User: The target is a phosphotransferase from the Telluria group, possibly a single domain of it: MTSVPPSPVFHVIDPAVLLEAAAGNQEIALLLSHTYIDSAPATYARLQQGLQLGDFSAIASQSHALKGMTMLIGAKELTSLLQEMEQAARQRQRLALAEQRLTVLYPAVFEEMQLSIAHSTPGNHA

The starting design is a 63-residue minibinder: VARLIRILLALPPEKYSVLIRRIRAYLASGKATPETRRELEEILKELEKADREYRARERRRRQ

In silico complex, binder last:
């Protein structure tokens, strides 16, 4: 057990975007990462409910709300998908393919955010 | 810090209260370095101002 584990490779988020927004302040970047983890699941659940009910107004509003947070964490693919979903919902267009992509991409982003936080806080401080 | 404040204020105003609560909890934890405390207090001041203005406008609209 002699090597340091390699840094995680991120595919669906970009922690450098968040760190740059925080002007290099890792404490603030970590705080904002925790804010994403705390707030995104409720917004995602409301988006999923809108999709289940065919509620285009809720789909548009919740896609917009989640997109604001995904931009901050550099989740470019999820951000683009949410923009597409917001626009399609406002035009009452078909969302089935976007919904399928969302059910894969949102959990992947959430998992990578959890990994990013764990990598940034390796010690067990009490 | 000025750029981050602009980014945060561009979020939907409903998110201001979530940010305020998270920042206050971190400041209360005592974990912030003095530099980070100063920056977060500056951010908090601007978010609280914007949140108060948002809530005041919403109250007037509901009459």
């Amino acid at each position: 057990m002699t090597s340091v584990p390699p840094s995680p490779v991120f595919h669906v988020i970009d922690p450098a975007v968040l760190l740059e927004a925080a002007a290099g302040n890792q404490e603030i970047a970590l705080l904002l990462s925790h804010t994403y983890i705390d707030s995104a699941p409720a917004t995602y659940a409301r988006l999923q409910q809108g999709l289940q009910l065919g509620d285009f107004s809720a789909i548009a509003s919740q896609s917009h709300a989640l997109k604001g947070m995904t931009m901050l964490i550099g989740a470019k693919e999820l951000t683009s998908l949410l923009q597409e979903m917001e626009q399609a919902a406002r035009q009452r267009q078909r969302l089935a393919l976007a919904e399928q992509r969302l059910t894969v991409l949102y959990p992947a982003v959430f998992e990578e955010m959890q990994l990013s936080i764990a990598h940034s806080t390796p010690g067990n401080h009490a | 810090v000025a750029r981050l404040i602009r980014i945060l204020l561009a979020l939907p105003p409903e998110k201001y209260s979530v940010l305020i609560r998270r920042i206050r909890a971190y400041l209360a934890s005592g974990k912030a370095t003095p530099e980070t405390r100063r920056e977060l207090e500056e951010i908090l001041k601007e978010l609280e101002k914007a949140d108060r203005e948002y809530r005041a406008r919403e109250r007037r609209r509901r009459q």

Where does it sit?

Advisor: On a mostly helical site. Binder Leu4, Leu11, Leu19, Ile23 and Leu40 cover a surface that includes target Ile28, Leu31, Leu32, Thr35 and Met69, while polar side chains reach target Asn25, Glu27, Asp38 and Thr43. Every structure here is predicted, and every binding outcome is inferred from those predictions, not measured.

User: Round 1 tries R3K and A32L. What happens?

Advisor: Binder Arg3 only grazes target Glu20 and Ala21, and binder Ala32 grazes target Glu27. Computed binding goes down sharply. No reliable pose emerges, which such faint contacts do not explain. The start remains the incumbent, the best design so far and the basis for the next change.

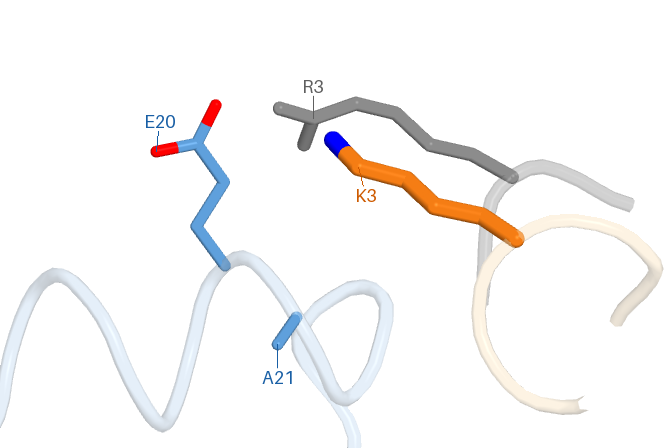
R3K beside target Glu20 and Ala21, with the old side chain gray, the new one orange and target residues blue. Each close-up shows one of several predicted models, with close polar atoms joined by dashes; the text goes by what most predictions agree on, which may be fewer bonds.

User: What about T33N with T36L?

Advisor: Both binder threonines hydrogen-bond to target Glu27, and Thr36 also to target Asn25. Computed binding falls steeply, and the binder cannot be placed confidently. Disrupting this polar network is a likely cause, though neither change is isolated.

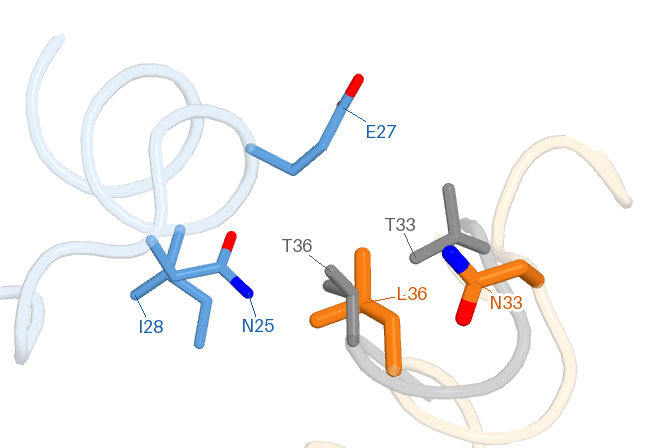
T36L and T33N near target Asn25, Glu27 and Ile28.

User: And I7L with T36I?

Advisor: Binder Ile7 brushes target Ala21 and Leu72, while Thr36 makes those same hydrogen bonds. Computed binding goes far down, again without a dependable pose. Isoleucine keeps threonine's branching but lacks its hydroxyl, suggesting that the hydroxyl matters.

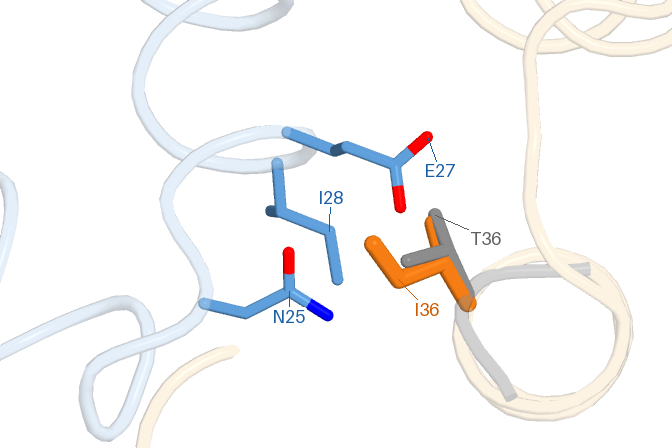
T36I, laid onto the earlier design's pose, near target Asn25, Glu27 and Ile28.

User: Round 4 pairs K15F with E39Q.

Advisor: Binder Lys15, in helix 2, hydrogen-bonds to target Thr43 but lies near the similarly positive Arg46. Binder Glu39 hydrogen-bonds to target Asn25 and rests on Ile28. Computed binding goes up, and both changes enter the incumbent. Phe15 settles against target Ser39, Ala65 and Met69, while Gln39 keeps the glutamate's contacts. Trading charge repulsion for nonpolar contact probably helps, but the changes are not separated.

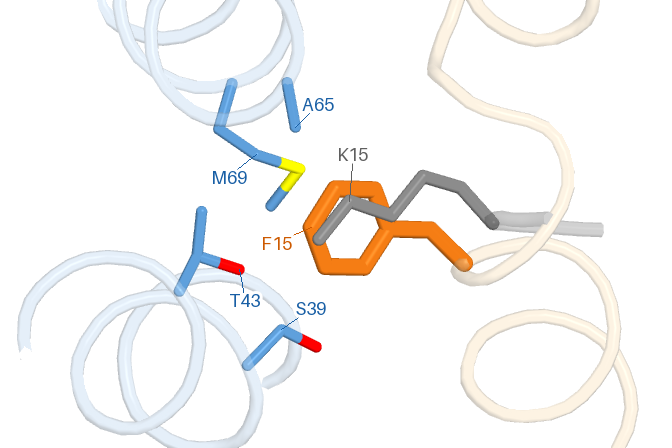
K15F among target Ser39, Thr43, Ala65 and Met69.

User: How do L4I and L11Y fare?

Advisor: Binder Leu4 touches target Ala21 and Leu32, and Leu11, in the binder's first loop, touches target Gly68 and Met69. There is a large drop in computed binding. Ile4 shifts to target Ala22 and Ile28, Tyr11 meets target Met69 and Leu72, and binder Phe15 leaves target Ala65. The new shapes may disturb the fit.

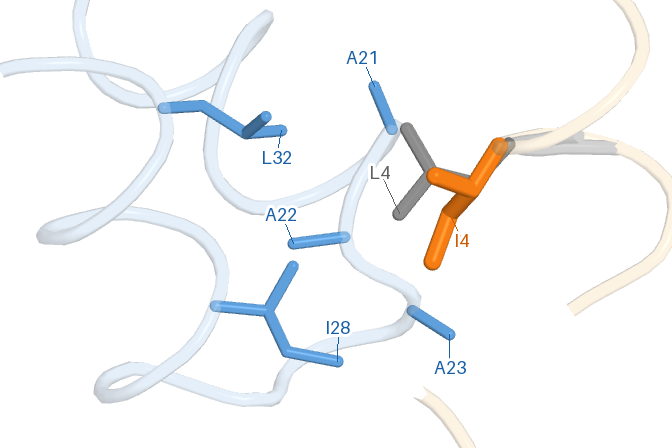
L4I near target Ala21, Ala22, Ile28 and Leu32.

User: And L11D with L19R?

Advisor: Binder Leu11 covers target Gly68 and Met69, and binder Leu19 lies against target Thr35. Computed binding goes down heavily. Both replacements make only glancing contact, and binder Thr33 loses its packing against target Glu27. Charged groups probably suit this uncharged surface poorly.

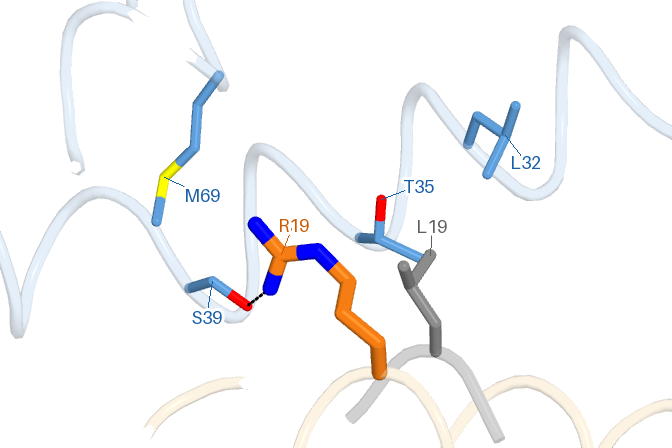
L19R near target Leu32, Thr35, Ser39 and Met69.

User: Round 7 brings I7K and R22N.

Advisor: Binder Ile7 hardly reaches the target, whereas Arg22 leans on target His34 and forms a salt bridge with Asp38. Computed binding rises, so both changes carry forward. Lys7 contacts target Ala21, and Asn22 hydrogen-bonds to target Thr35 and Asp38. A compact amide may fit these neighbouring polar groups well, although either change could be responsible.

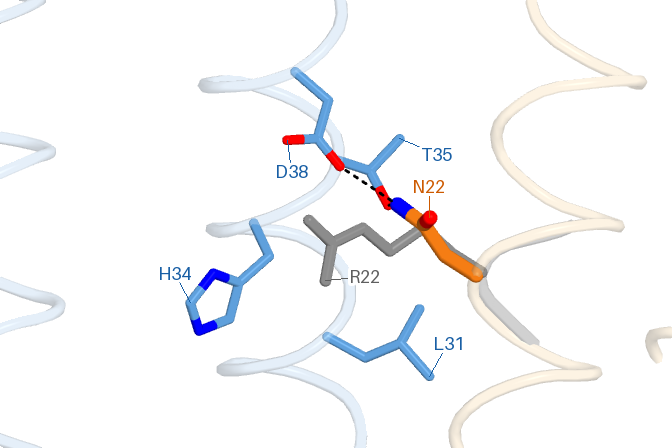
R22N facing target Leu31, His34, Thr35 and Asp38.

User: What do K7A and V18S do?

Advisor: Binder Lys7 rests on target Ala21, and binder Val18 on target Ser39. Computed binding goes down. Ala7 has no lasting contact, and Ser18 hydrogen-bonds to target Ser39. That bond may not repay the lost packing.

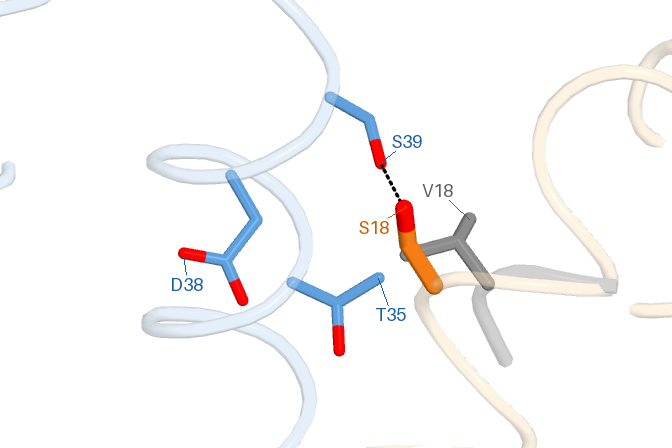
V18S beside target Thr35, Asp38 and Ser39.

User: And A32M with L40Y?

Advisor: Binder Ala32 skims target Glu27, while Leu40, in binder helix 3, sits on target Ile28 and Leu31. This sends computed binding far down. Met32 stays peripheral, and Tyr40 keeps only target Ile28. Binder Asn22 gains target Leu31, but contacts with target Gly68 and Ala65 vanish, as does binder Thr33's backbone bond to target Glu27. The bulky ring may displace the binder.

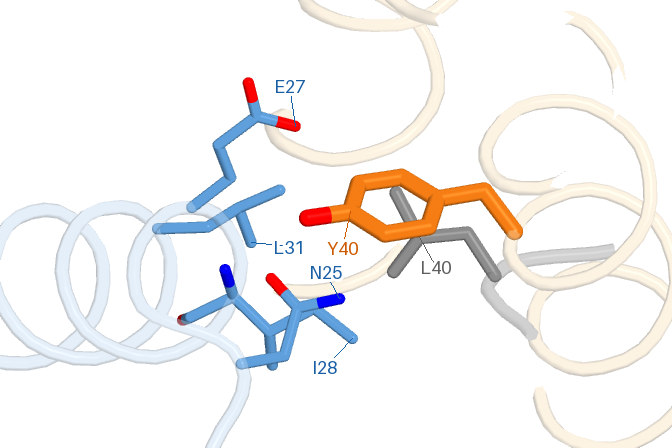
L40Y near target Asn25, Glu27, Ile28 and Leu31.

User: Round 10 combines N22R and T33G.

Advisor: Binder Asn22 bonds to target Thr35 and Asp38, and binder Thr33 holds target Glu27 through both backbone and side chain. Computed binding declines. Arg22 restores the salt bridge to target Asp38, but Gly33 scarcely meets target Glu27, and binder Tyr26 stops packing there. Glycine may loosen the loop, and losing the asparagine's bonds could also count.

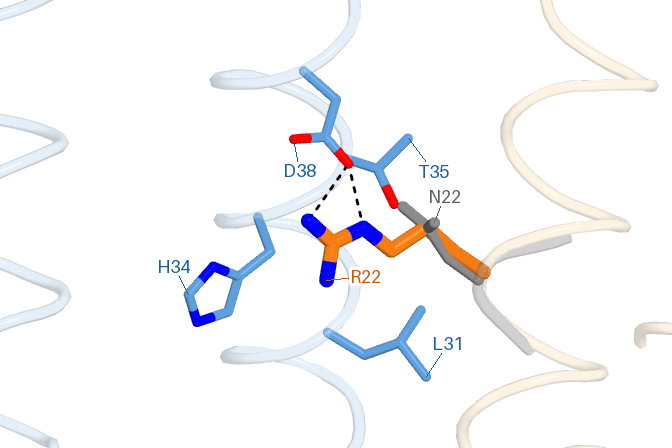
N22R facing target Leu31, His34, Thr35 and Asp38.

User: What about L4V and L11V?

Advisor: Binder Leu4 now only brushes the region around target Ala21, while binder Leu11 still covers target Gly68 and Met69. Computed binding holds about level, and the incumbent stays. Val4 meets target Ala22 and Ala23, and Val11 meets target Leu72. Binder Leu8 and Pro12 pick up target Leu32 and Gly68 respectively, perhaps compensating for the smaller side chains.

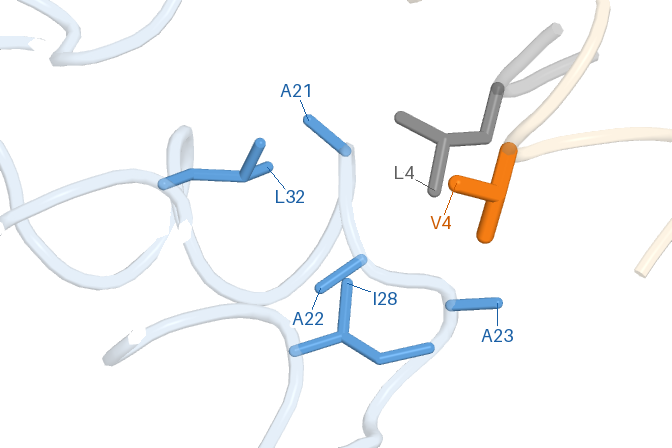
L4V near target Ala21, Ala22, Ala23, Ile28 and Leu32.

User: And L8F with N22S?

Advisor: Binder Leu8 grazes target Leu32 and Leu72, and binder Asn22 links target Thr35 and Asp38. Computed binding goes down. Phe8 presses on target Leu32 and binder Pro12 reaches target His64, but Ser22 bonds only to target Thr35. Binder Phe15 and Ile23 also lose packing. Serine may be too short to span both partners, or the new ring may shift the fit.

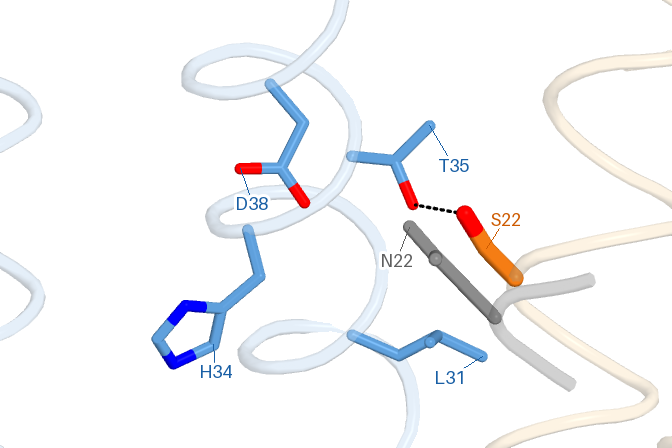
N22S facing target Leu31, His34, Thr35 and Asp38.

User: Round 13 is F15P with Y54W.

Advisor: Binder Phe15 touches target Ser39, Ala65 and Met69, while binder Tyr54 has no stable partner. Computed binding drops. Pro15 retains only target Met69, Trp54 stays unengaged, and binder Lys7 leaves target Ala21. Proline's smaller surface and constrained backbone are plausible causes.

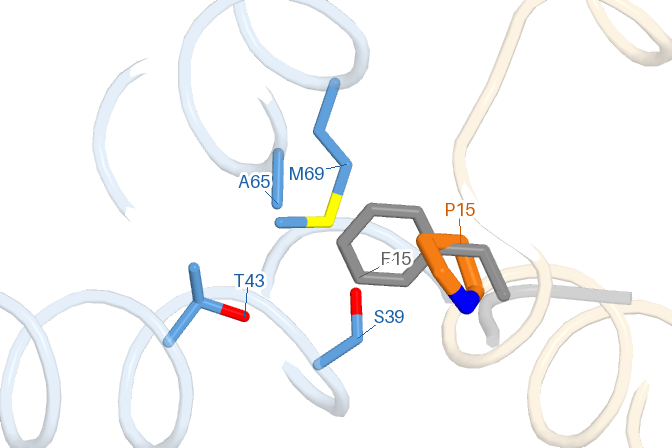
F15P among target Ser39, Thr43, Ala65 and Met69.

User: What follows from Y16Q and A56R?

Advisor: Neither binder Tyr16 nor Ala56 steadily touches the target. Computed binding goes up, making this the incumbent. The new residues also lack steady contacts, so any effect seems indirect. Binder Glu14 gains a salt bridge with target Arg46, binder Phe15 trades target Ser39 and Ala65 for Thr35 and Leu72, and binder Lys7 releases target Ala21.

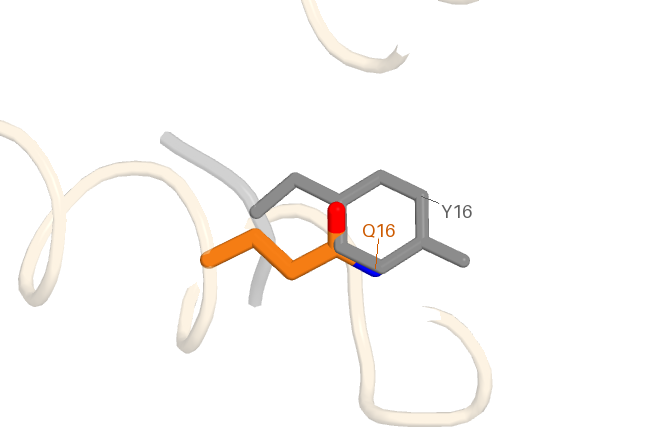
Y16Q, with no target residue close enough to draw.

User: And P12V with Q39I?

Advisor: Binder Pro12 rests on target Ala65, and binder Gln39 bonds to target Asn25 while touching Ile28. Computed binding is essentially unchanged, so neither is kept. Val12 and Ile39 preserve the packing, and binder Thr33 gains packing against target Glu27. The lost hydrogen bond appears dispensable.

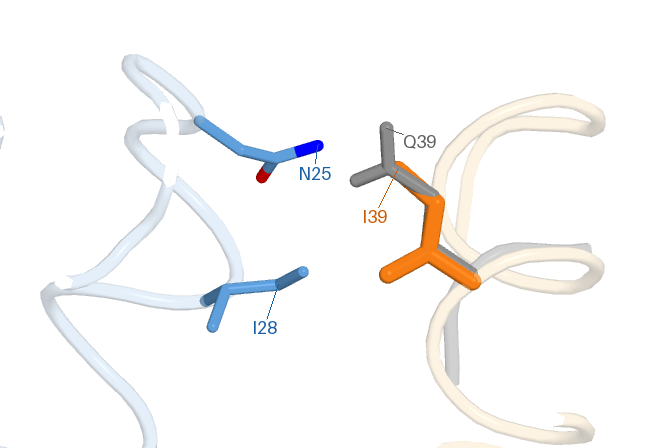
Q39I beside target Asn25 and Ile28.

User: What if Q39I comes with P12D?

Advisor: Binder Pro12 and Gln39 start from those same contacts. Again computed binding barely moves, and the incumbent stands. Asp12 still touches target Ala65 and Ile39 target Ile28, though binder Val18 loses target Asp38. Position 12 seems tolerant even of charge.

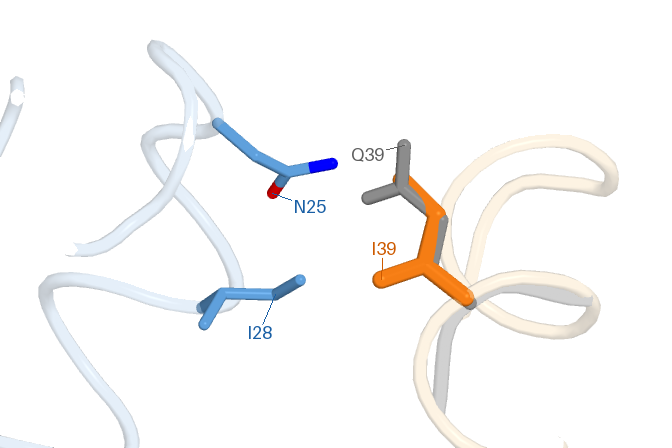
Q39I next to target Asn25 and Ile28.

User: Round 17 introduces N22K and T33K.

Advisor: Binder Asn22 hydrogen-bonds to target Thr35 and Asp38, and binder Thr33 to target Glu27. Computed binding stays about even, leaving the incumbent in place. Lys22 lies along target His34 and Thr35 and forms a salt bridge with Asp38. Lys33 keeps the backbone bond to target Glu27, which may therefore matter more than threonine's hydroxyl here.

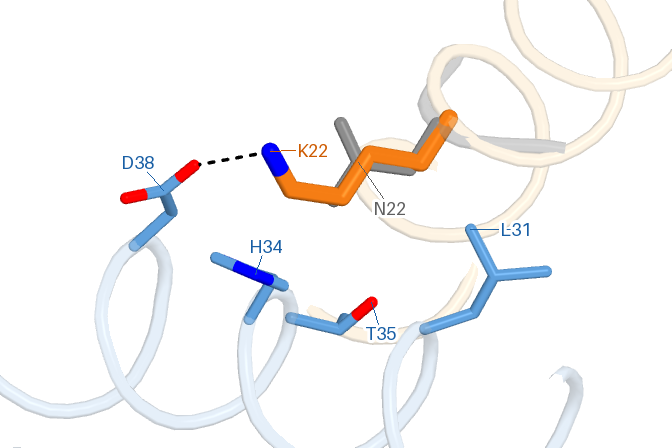
N22K facing target Leu31, His34, Thr35 and Asp38.

User: How about L9A with V18S?

Advisor: Binder Leu9 has no persistent contact, while Val18 now nestles against target Thr35, Asp38 and Ser39. Computed binding goes down. Ala9 remains unengaged, and Ser18 offers only a hydrogen bond to target Ser39. Both rounds with this serine suggest that valine's packing is worth more, though neither isolates it.

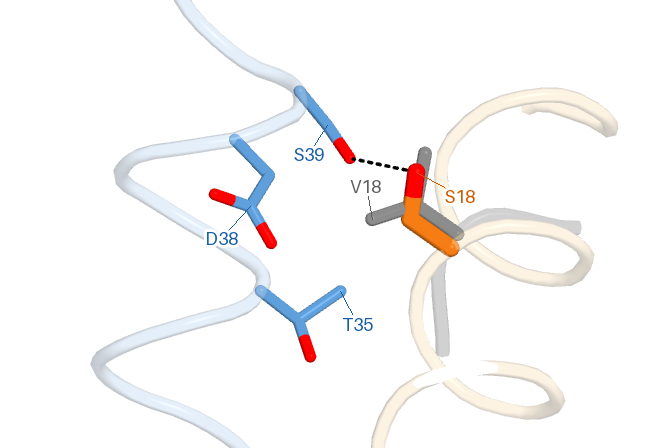
V18S near target Thr35, Asp38 and Ser39.

User: And L11N with L19P?

Advisor: Binder Leu11 touches target Gly68, and binder Leu19 touches target Leu32 and Thr35. Computed binding plunges. Asn11 keeps its contact, but Pro19 only skims target Thr35. Despite new contacts from binder Leu4 and Lys7, binder Glu14 loses its salt bridge and Phe15 loses target Thr35 and Leu72. Proline probably distorts helix 2.

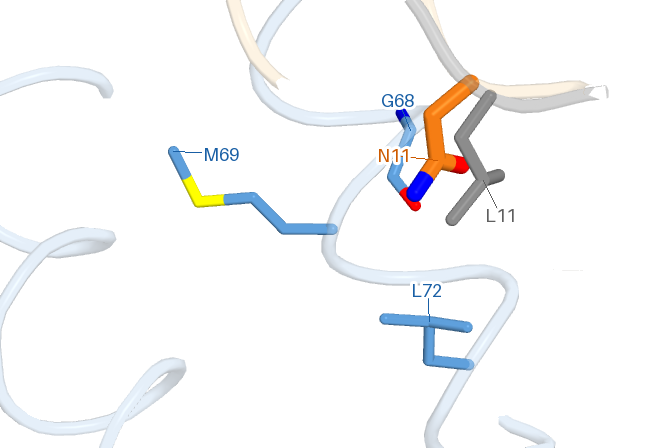
L11N near target Gly68, Met69 and Leu72, with the old binder laid onto the new pose.

User: Which design comes out best?

Advisor: The one carrying I7K, K15F, Y16Q, R22N, E39Q and A56R. Its computed binding is far above the start's, and its interface is confidently predicted. Its sequence is: VARLIRKLLALPPEFQSVLIRNIRAYLASGKATPETRRQLEEILKELEKADREYRRRERRRRQ

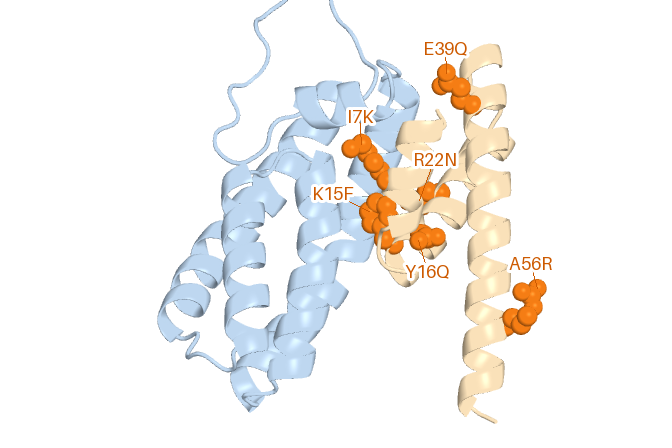
The whole final complex, with the target pale blue, the binder pale orange and side chains that differ from the start as orange spheres.

User: What does this target want from a binder?

Advisor: The predictions favor nonpolar packing flanked by polar anchors, though paired changes leave individual contributions uncertain. On binder helix 2, aromatic Phe15 and aliphatic Val18 and Leu19 surround target Thr35 and extend to target Leu32, Met69 and Leu72. A modest aliphatic side chain suits binder position 11, and leucine at 40 covers target Ile28 and Leu31.

Target Glu27 takes hydrogen bonds from binder Tyr26, the backbone at 33, and Thr36, which also reaches target Asn25. Binder position 22 does best engaging both target Thr35 and Asp38, as asparagine or lysine can, and acidic binder Glu14 complements target Arg46. Binder positions 12 and 39 are more forgiving.

In the binder, the predictions argue against proline in helix 2, charge at 11 or 19, tyrosine at 11 or 40, serine at 18 or 22, glycine at 33, and purely nonpolar side chains at 36.